Q: What is the starting design, and how does it sit?

A: It is a nanobody against an Smr domain-containing protein from a Chloroflexota bacterium.

Target: MADLGTPGEPVLDLHGLRVAEAVRRTNGFLFGEQARGTISVRIVTGHGTGAVKEAIRELLRGHPAVASARPALRTDAAMLVLLKPPRAGRRP

Starting nanobody: QVQLVESGGGLVQAGGSLRLSCAASGNLSRFLIVGWYRQTPGSQRELVATIILVKSKDAGNTNYVDSVKGRFTISGDNAKNTVYLQMSSLKPEDTAVYYCNLLDVDISKGEIYDYWGQGTQVTVSS

Predicted complex (target, then binder):
């Protein structure tokens, strides 16, 4: 899964999903990766009618785990997302 | 709870127009994705159009399946909690049961609530 982004960054592939499932999976993915301390992720929305792409763009725009999001350099069907650090946790 | 009621279907001659309405009741989050889907017997529901509604914004992004672009328009009326599908230049192949779908997105709770209406029949005669 190498490309123009960070090598080894997590990728969520939403290709072929209905809007409801795409939104559900993206929301869980963003919070889950934030909790793991992941710095950046890539989200692939595919082409379709554009409904998934626009739903995900709006979700990212307002998402509390997201520091920034922008289209990937090689395609507008993928988003590069920088995550905010996780909330301060306790140490054992 | 949220309930959806579709209306505005019926029988119309090819080339005619109809306006479908989808009225939502109940408490809704600030982030909604509303779609119209259609289904013929023996087939899966297919997406027709979507609109994204965010309470702090005046306009929502819209998307359409290619077969209806230029003929159908989806719009929302936040004051009435209602989404419309204006259907123009109707063709016999638009004949289907049309369903309203509302995704109520609660980001912070990680909840996406998926609501469907009961459907309204649209029949386009040649």
């Amino acid at each position: 899964m190498a490309d123009l982004g960070t090598p080894g960054e997590p990728v969520l592939d939403l290709h072929g999903l209905r809007v409801a499932e795409a939104v559900r999976r993206t929301n869980g993915f963003l919070f889950g990766e934030q909790a793991r301390g992941t710095i950046s992720v890539r989200i692939v929305t595919g082409h379709g009618t554009g409904a998934v792409k626009e739903a995900i763009r709006e979700l990212l725009r307002g998402h509390p785990a997201v520091a920034s999001a922008r289209p990937a350099l090689r395609t507008d069907a993928a988003m590069l997302v920088l995550l905010k650090p996780p909330r301060a946790g306790r140490r054992p | 709870q949220v309930q959806l009621v579709e209306s505005g279907g019926g029988l119309v001659q090819a080339g005619g127009s109809l306006r479908l309405s989808c009225a939502a009741s109940g408490n809704l989050s600030r982030f909604l994705i509303v779609g119209w889907y259609r289904q013929t017997p023996g087939s899966q529901r297919e997406l027709v159009a979507t609109i994204i509604l965010v309470k702090s914004k005046d306009a929502g992004n819209t998307n359409y399946v290619d077969s209806v672009k230029g003929r159908f328009t989806i719009s929302g009326d936040n004051a009435k909690n209602t989404v419309y599908l204006q259907m123009s230049s109707l063709k016999p192949e638009d004949t289907a049961v049309y369903y309203c779908n509302l995704l109520d997105v609660d980001i912070s709770k990680g909840e996406i609530y998926d609501y469907w209406g009961q459907g309204t029949q649209v029949t386009v005669s040649s």

All structures and outcomes here come from computation, not from an assay. Numbering is sequential along each chain, not an antibody scheme. The nanobody's CDR1 and CDR2 lie mainly against the target helix bearing Glu54, Ala55, Glu58 and Leu59. CDR3 reaches the target's helical Val19, Ala20, Val23, Arg24 and Asn27, and its loop at His63.

Q: The first trial is p.Ile33Pro in CDR1, where isoleucine rests on target Val19. What is the expected affinity change?

A: A large decrease, with no reliable pose. Proline lacks a backbone NH and may distort the strand supporting this contact.

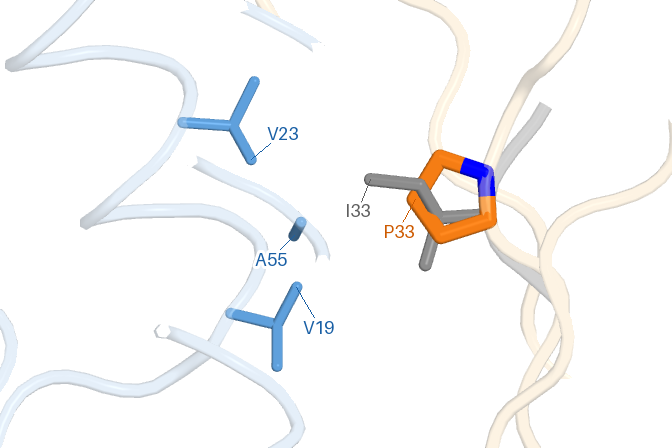
The p.Ile33Pro swap near target Val19, Val23 and Ala55, with the old side chain gray, the new one orange and target residues blue. Throughout, dashed lines are the polar contacts of just the one model drawn; the text goes by what most predictions agree on, which may be fewer bonds.

Q: CDR1's Phe31 lies against target Glu58 and Leu59. Does p.Phe31Gln cost any predicted binding?

A: Yes, a lot. Glutamine only grazes Glu58, and binder Val105 loses target Val23. A polar amide probably covers Leu59 poorly.

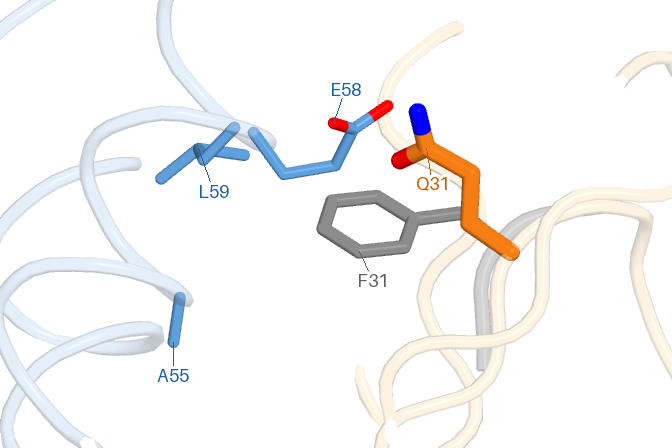
The p.Phe31Gln swap beside target Ala55, Glu58 and Leu59.

Q: Next come p.Phe31Leu, p.Leu103Val and p.Ile112Ser. Besides Phe31's contacts, these involve Leu103 on target Val19 and Ala20, and Ile112 on target Arg24. How well is this variant predicted to bind?

A: Probably far less well, and its placement is uncertain. All three swaps shrink hydrophobic contact residues, but none can be singled out.

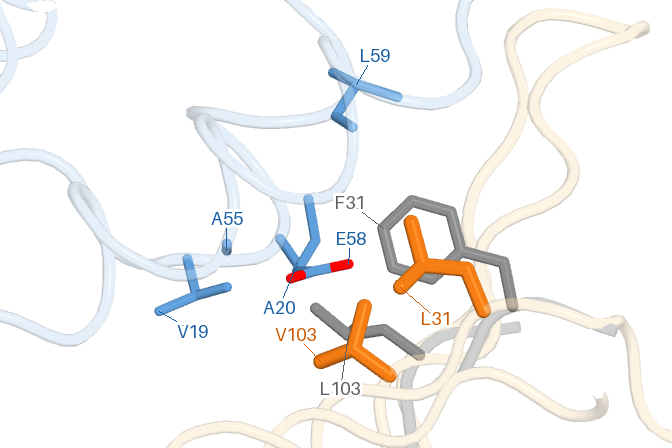
The p.Phe31Leu and p.Leu103Val swaps near target Val19, Ala20, Glu58 and Leu59.

Q: p.Phe31His puts a different ring at the position touching target Glu58 and Leu59. What affinity change is expected?

A: A large decrease, without a dependable pose. Histidine is smaller and more polar, suggesting that this patch needs a broad nonpolar face.

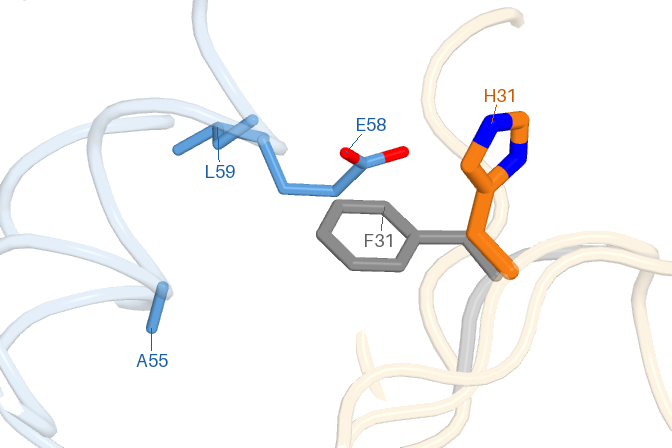
The p.Phe31His swap beside target Ala55, Glu58 and Leu59.

Q: CDR2's Lys57 forms a salt bridge with target Glu58, close to the positive target Arg61. Does p.Lys57Asp cost binding in the prediction?

A: Yes, binding is lost. Aspartate keeps no lasting contact, and its negative charge probably suits this glutamate-bearing helix poorly.

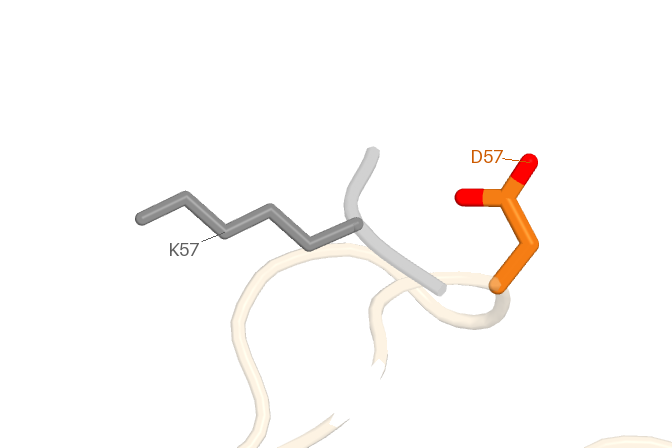
The p.Lys57Asp swap, with no target residue near enough to draw.

Q: Binder Ile52 meets target Glu54, Ala55 and Glu58, while Val105 meets target Val23 and Ile112 meets target Arg24. After p.Ile52Thr, p.Val105Asn and p.Ile112Leu, how well is it expected to bind?

A: Probably much less well, with no convincing pose. Adding polar groups at two hydrophobic contacts is a plausible cause, though the swaps are not separated.

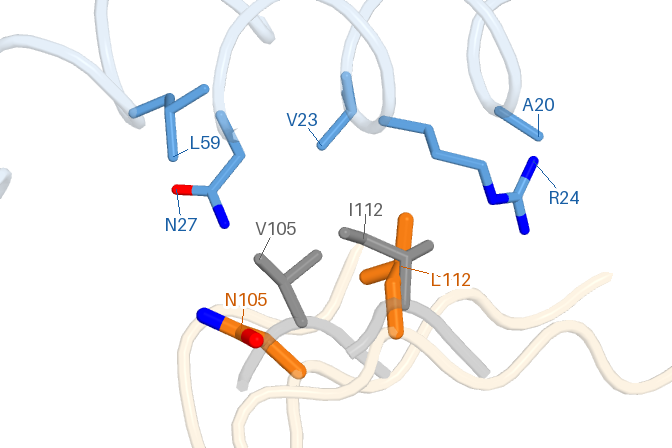
The p.Ile112Leu and p.Val105Asn swaps near target Val23, Arg24 and Asn27.

Q: Now p.Ile33Val, p.Ile52Val and p.Val54Ile. The old residues touch, respectively, target Val19, the Glu54 to Glu58 stretch, and Glu58. What is the expected affinity change?

A: An increase, so this becomes the working design. The pose shifts: Val33 covers target Val19 and Ala20, Val52 sits on Ala55, and Ile54 spans Glu54 and Glu58. Binder Phe31 gains target Ala55 and binder Leu47 gains target Arg18, while Lys57 loses its Glu58 bridge. Together, the resized side chains may seat the helices better.

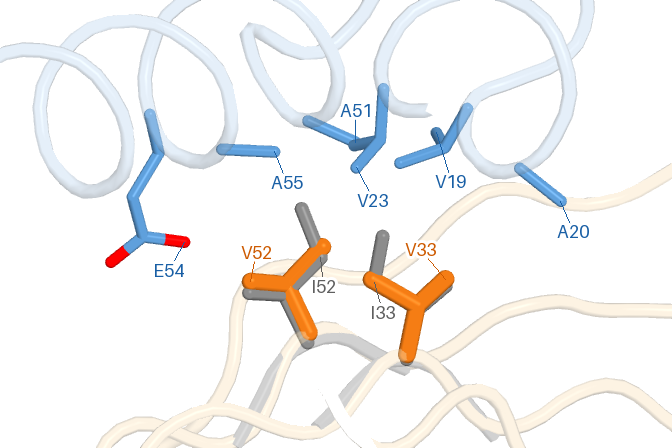
The p.Ile52Val and p.Ile33Val swaps near target Val19, Ala20, Glu54 and Ala55.

Q: In CDR3, Ile107 now touches target Glu58, Leu59, Gly62 and His63, and Ile112 touches target Val23 and Asn27. Do p.Ile107Phe and p.Ile112Met cost predicted binding?

A: Yes, heavily, and no pose is trustworthy. The ring may crowd the target loop, or flexible methionine may fit less snugly.

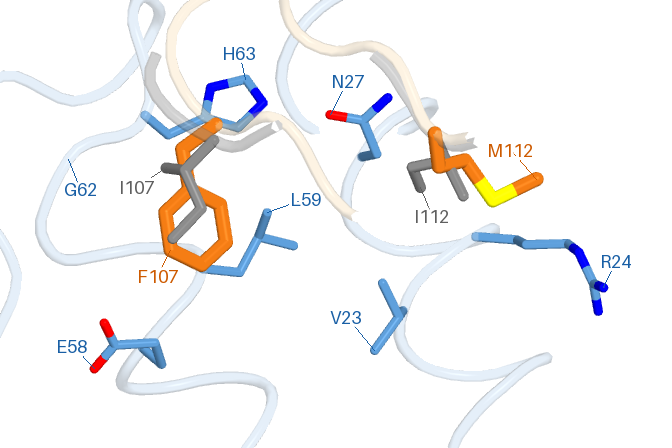
The p.Ile107Phe and p.Ile112Met swaps near target Val23, Asn27, Leu59 and His63.

Q: Binder Phe31 covers target Ala55, Glu58 and Leu59, and binder Gly110 makes a backbone hydrogen bond to target Asn27. How is binding predicted to fare after p.Phe31Gly and p.Gly110Ser?

A: Probably far worse, with no settled pose. Losing the ring fits the earlier results at position 31, but the serine could also contribute.

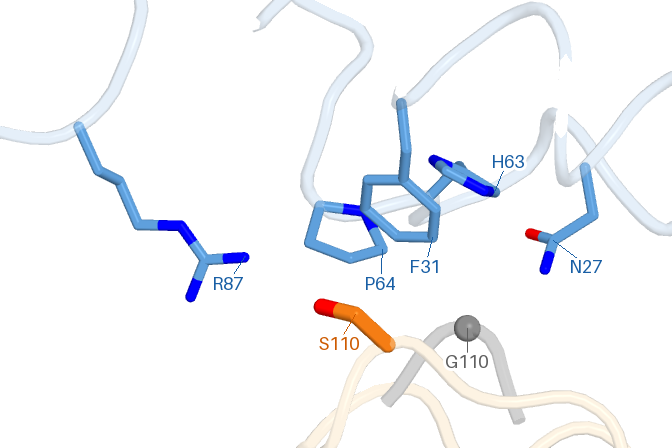
The p.Gly110Ser swap near target Asn27, Phe31, His63 and Pro64.

Q: Take p.Ile107Val with p.Lys109Arg. Ile107 touches target Glu58, Leu59, Gly62 and His63, while Lys109 brushes target Phe31 and Pro64. What affinity change is expected?

A: An increase, and both swaps join the working design. Val107 keeps all those contacts except Glu58, and Arg109 still only skims the same pair. A smaller side chain may fit the loop better, but neither swap is tested alone.

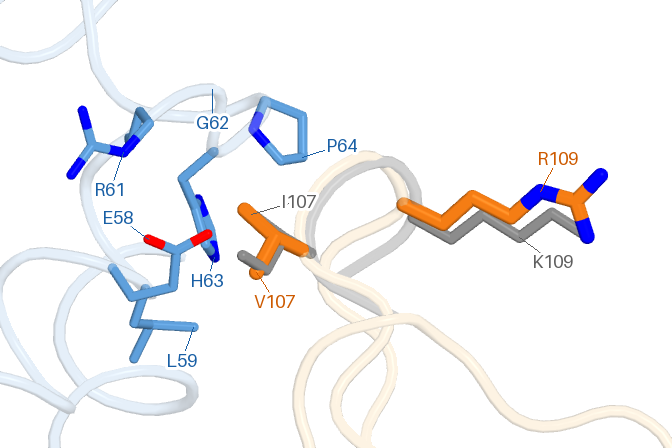
The p.Ile107Val and p.Lys109Arg swaps near target Leu59, Gly62, His63 and Pro64.

Q: Binder Ser108 lightly touches target Gly62 and Pro64. Does p.Ser108Ala cost anything in predicted binding?

A: Yes, a great deal. Alanine makes the same light contacts. Binder Val52 loses target Ala55 and Lys57 regains its Glu58 bridge, but these changes do not explain so large a drop.

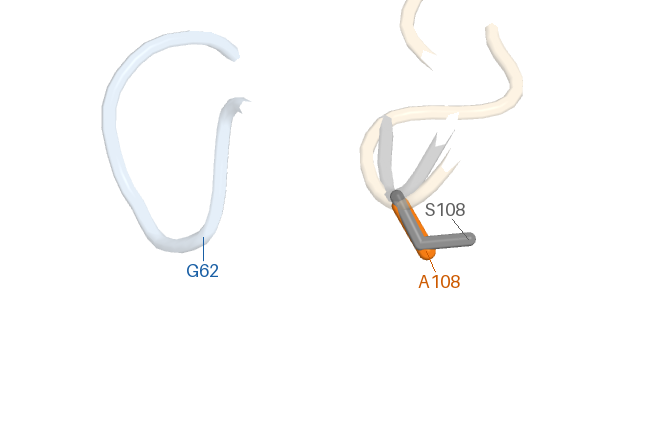
The p.Ser108Ala swap beside target Gly62.

Q: CDR1's Arg30 has no consistent target contact. After p.Arg30Tyr, how well is the nanobody expected to bind?

A: Probably much less well. Tyrosine lies against target Glu58 and hydrogen-bonds to it, but binder Val33 loses target Ala20 and Val105 loses target Val23. The new contact may pull the binder away from that hydrophobic patch.

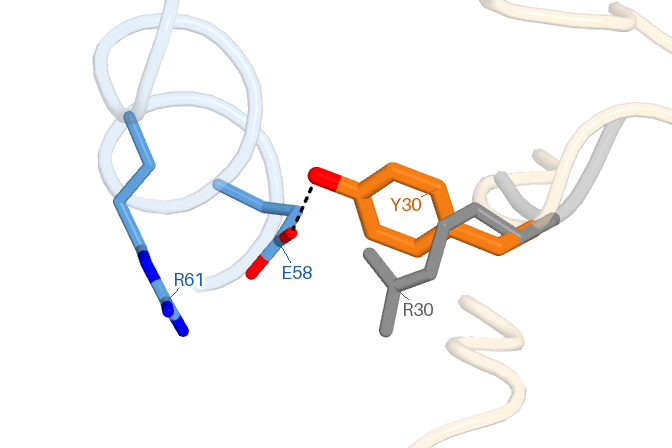
The p.Arg30Tyr swap beside target Glu58 and Arg61.

Q: What affinity change is expected from p.Gly110Ser alone, at the backbone hydrogen bond to target Asn27?

A: A large decrease. Serine leans on the target's Phe31, the Asn27 bond disappears, and binder Val107 loses target Gly62. Glycine probably allows a backbone shape that a side chain disfavors.

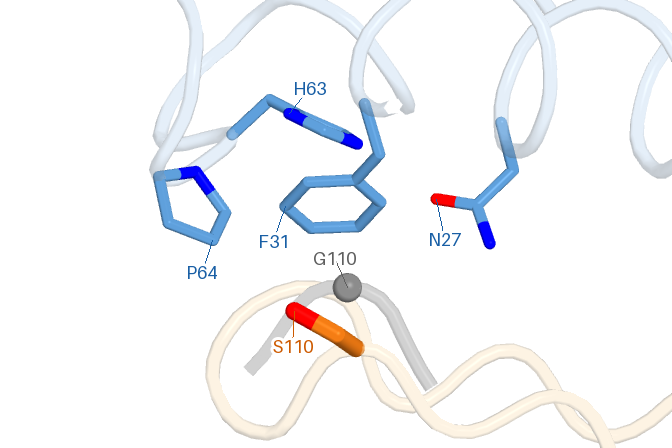
The p.Gly110Ser swap near target Asn27, Phe31, His63 and Pro64.

Q: Binder Val52 touches target Val19 and Ala55, and Gly110 bonds to target Asn27. Do p.Val52Ile and p.Gly110Asp cost predicted binding?

A: Yes, a large amount. Ile52 only grazes target Glu54 and Ala55, Asp110 hardly reaches Asn27, and binder Val107 slips off target Leu59 and Gly62. This fits a need for glycine, though the isoleucine may share responsibility.

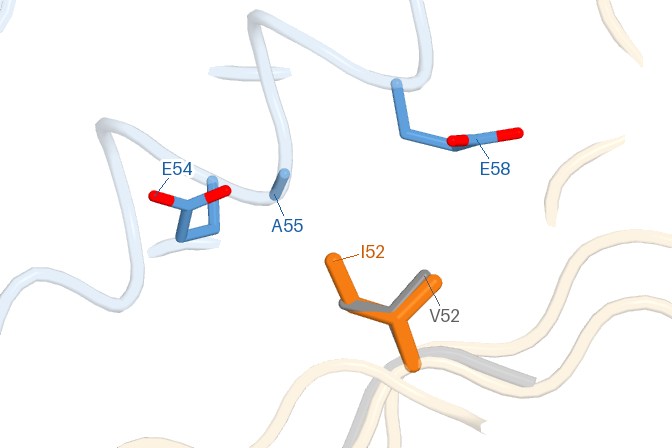
The p.Val52Ile swap beside target Glu54, Ala55 and Glu58.

Q: CDR3's Glu111 makes no stable contact with the target. After p.Glu111Leu, how well is it predicted to bind?

A: Probably better than before, so the working design takes this swap. Leucine makes no stable contact either, leaving the gain unexplained by contacts. An effect on loop shape or charge is possible.

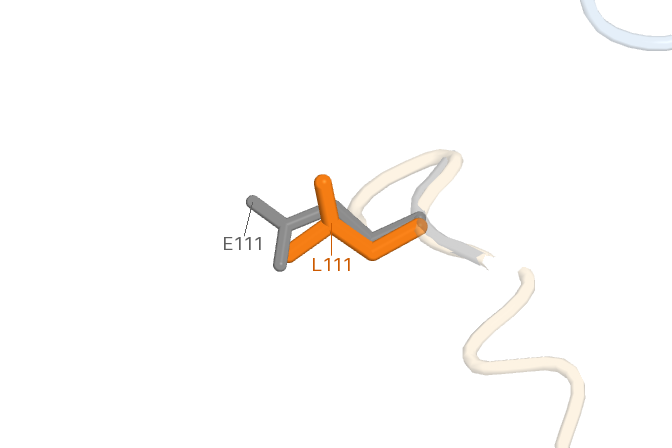
The p.Glu111Leu swap, with no target residue near enough to draw.

Q: With Leu111 present, Ser108 still brushes target Gly62 and Pro64. What is the expected affinity change for p.Ser108Ala now?

A: None to speak of, and the working design keeps serine. Alanine brushes the same residues. The earlier large loss may depend on having Glu111, or may reflect variability in the predictions.

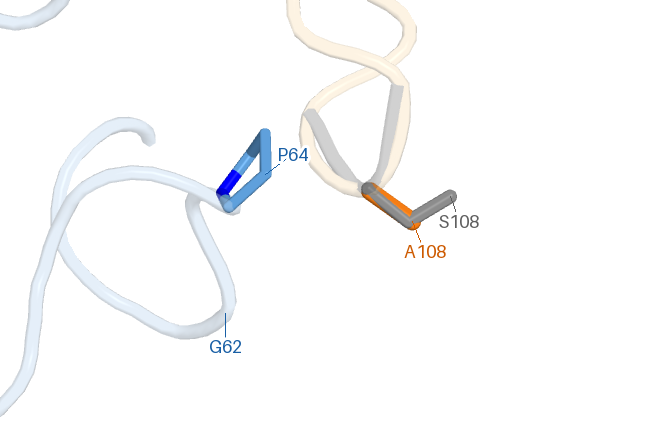
The p.Ser108Ala swap beside target Gly62 and Pro64.

Q: Which design is best overall?

A: The one carrying p.Ile33Val, p.Ile52Val, p.Val54Ile, p.Ile107Val, p.Lys109Arg and p.Glu111Leu. It is predicted to bind far better than the start, with a confidently modelled interface.

Final nanobody: QVQLVESGGGLVQAGGSLRLSCAASGNLSRFLVVGWYRQTPGSQRELVATIVLIKSKDAGNTNYVDSVKGRFTISGDNAKNTVYLQMSSLKPEDTAVYYCNLLDVDVSRGLIYDYWGQGTQVTVSS

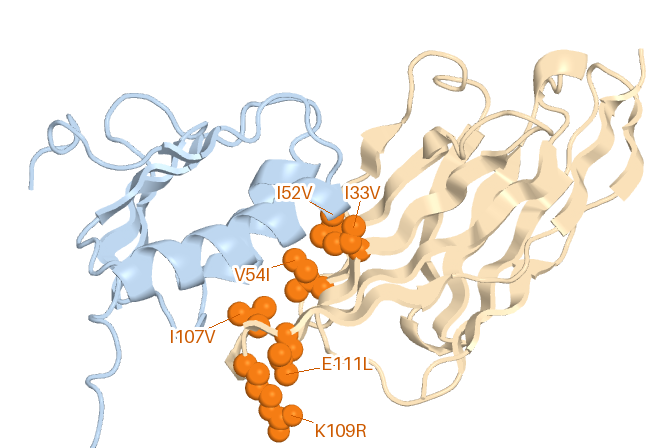
The final complex, with the target pale blue, the binder pale orange and the side chains changed from the start as orange spheres.

Q: What does this target want from a binder?

A: The predictions favor closely fitted hydrophobic side chains across both helices. Binder Phe31 supplies a large nonpolar ring over target Ala55, Glu58 and Leu59. Binder Val33, Leu103, Val105 and Ile112 cover the target's Val19, Ala20 and Val23 patch. Compact valines at binder positions 52 and 107 suit target Ala55 and the Leu59 to His63 stretch, and binder Ile54 spans target Glu54 and Glu58, although these choices are only tested in groups.

Among polar contacts, the predictions favor binder Gly110 for its backbone bond to target Asn27, and lysine over aspartate at binder position 57. In the final model, Lys57 pairs with target Glu54, binder Asn61 also bonds to Glu54, and binder Asp114 pairs with target Arg24. Leucine is favored over glutamate at binder position 111, despite lacking a steady contact.

In the binder, the predictions argue against smaller or polar residues at 31, proline at 33, tyrosine at 30 and a side chain at 110. Less firmly, they disfavor bulk at 107 and polar groups at 52, 105 or 112.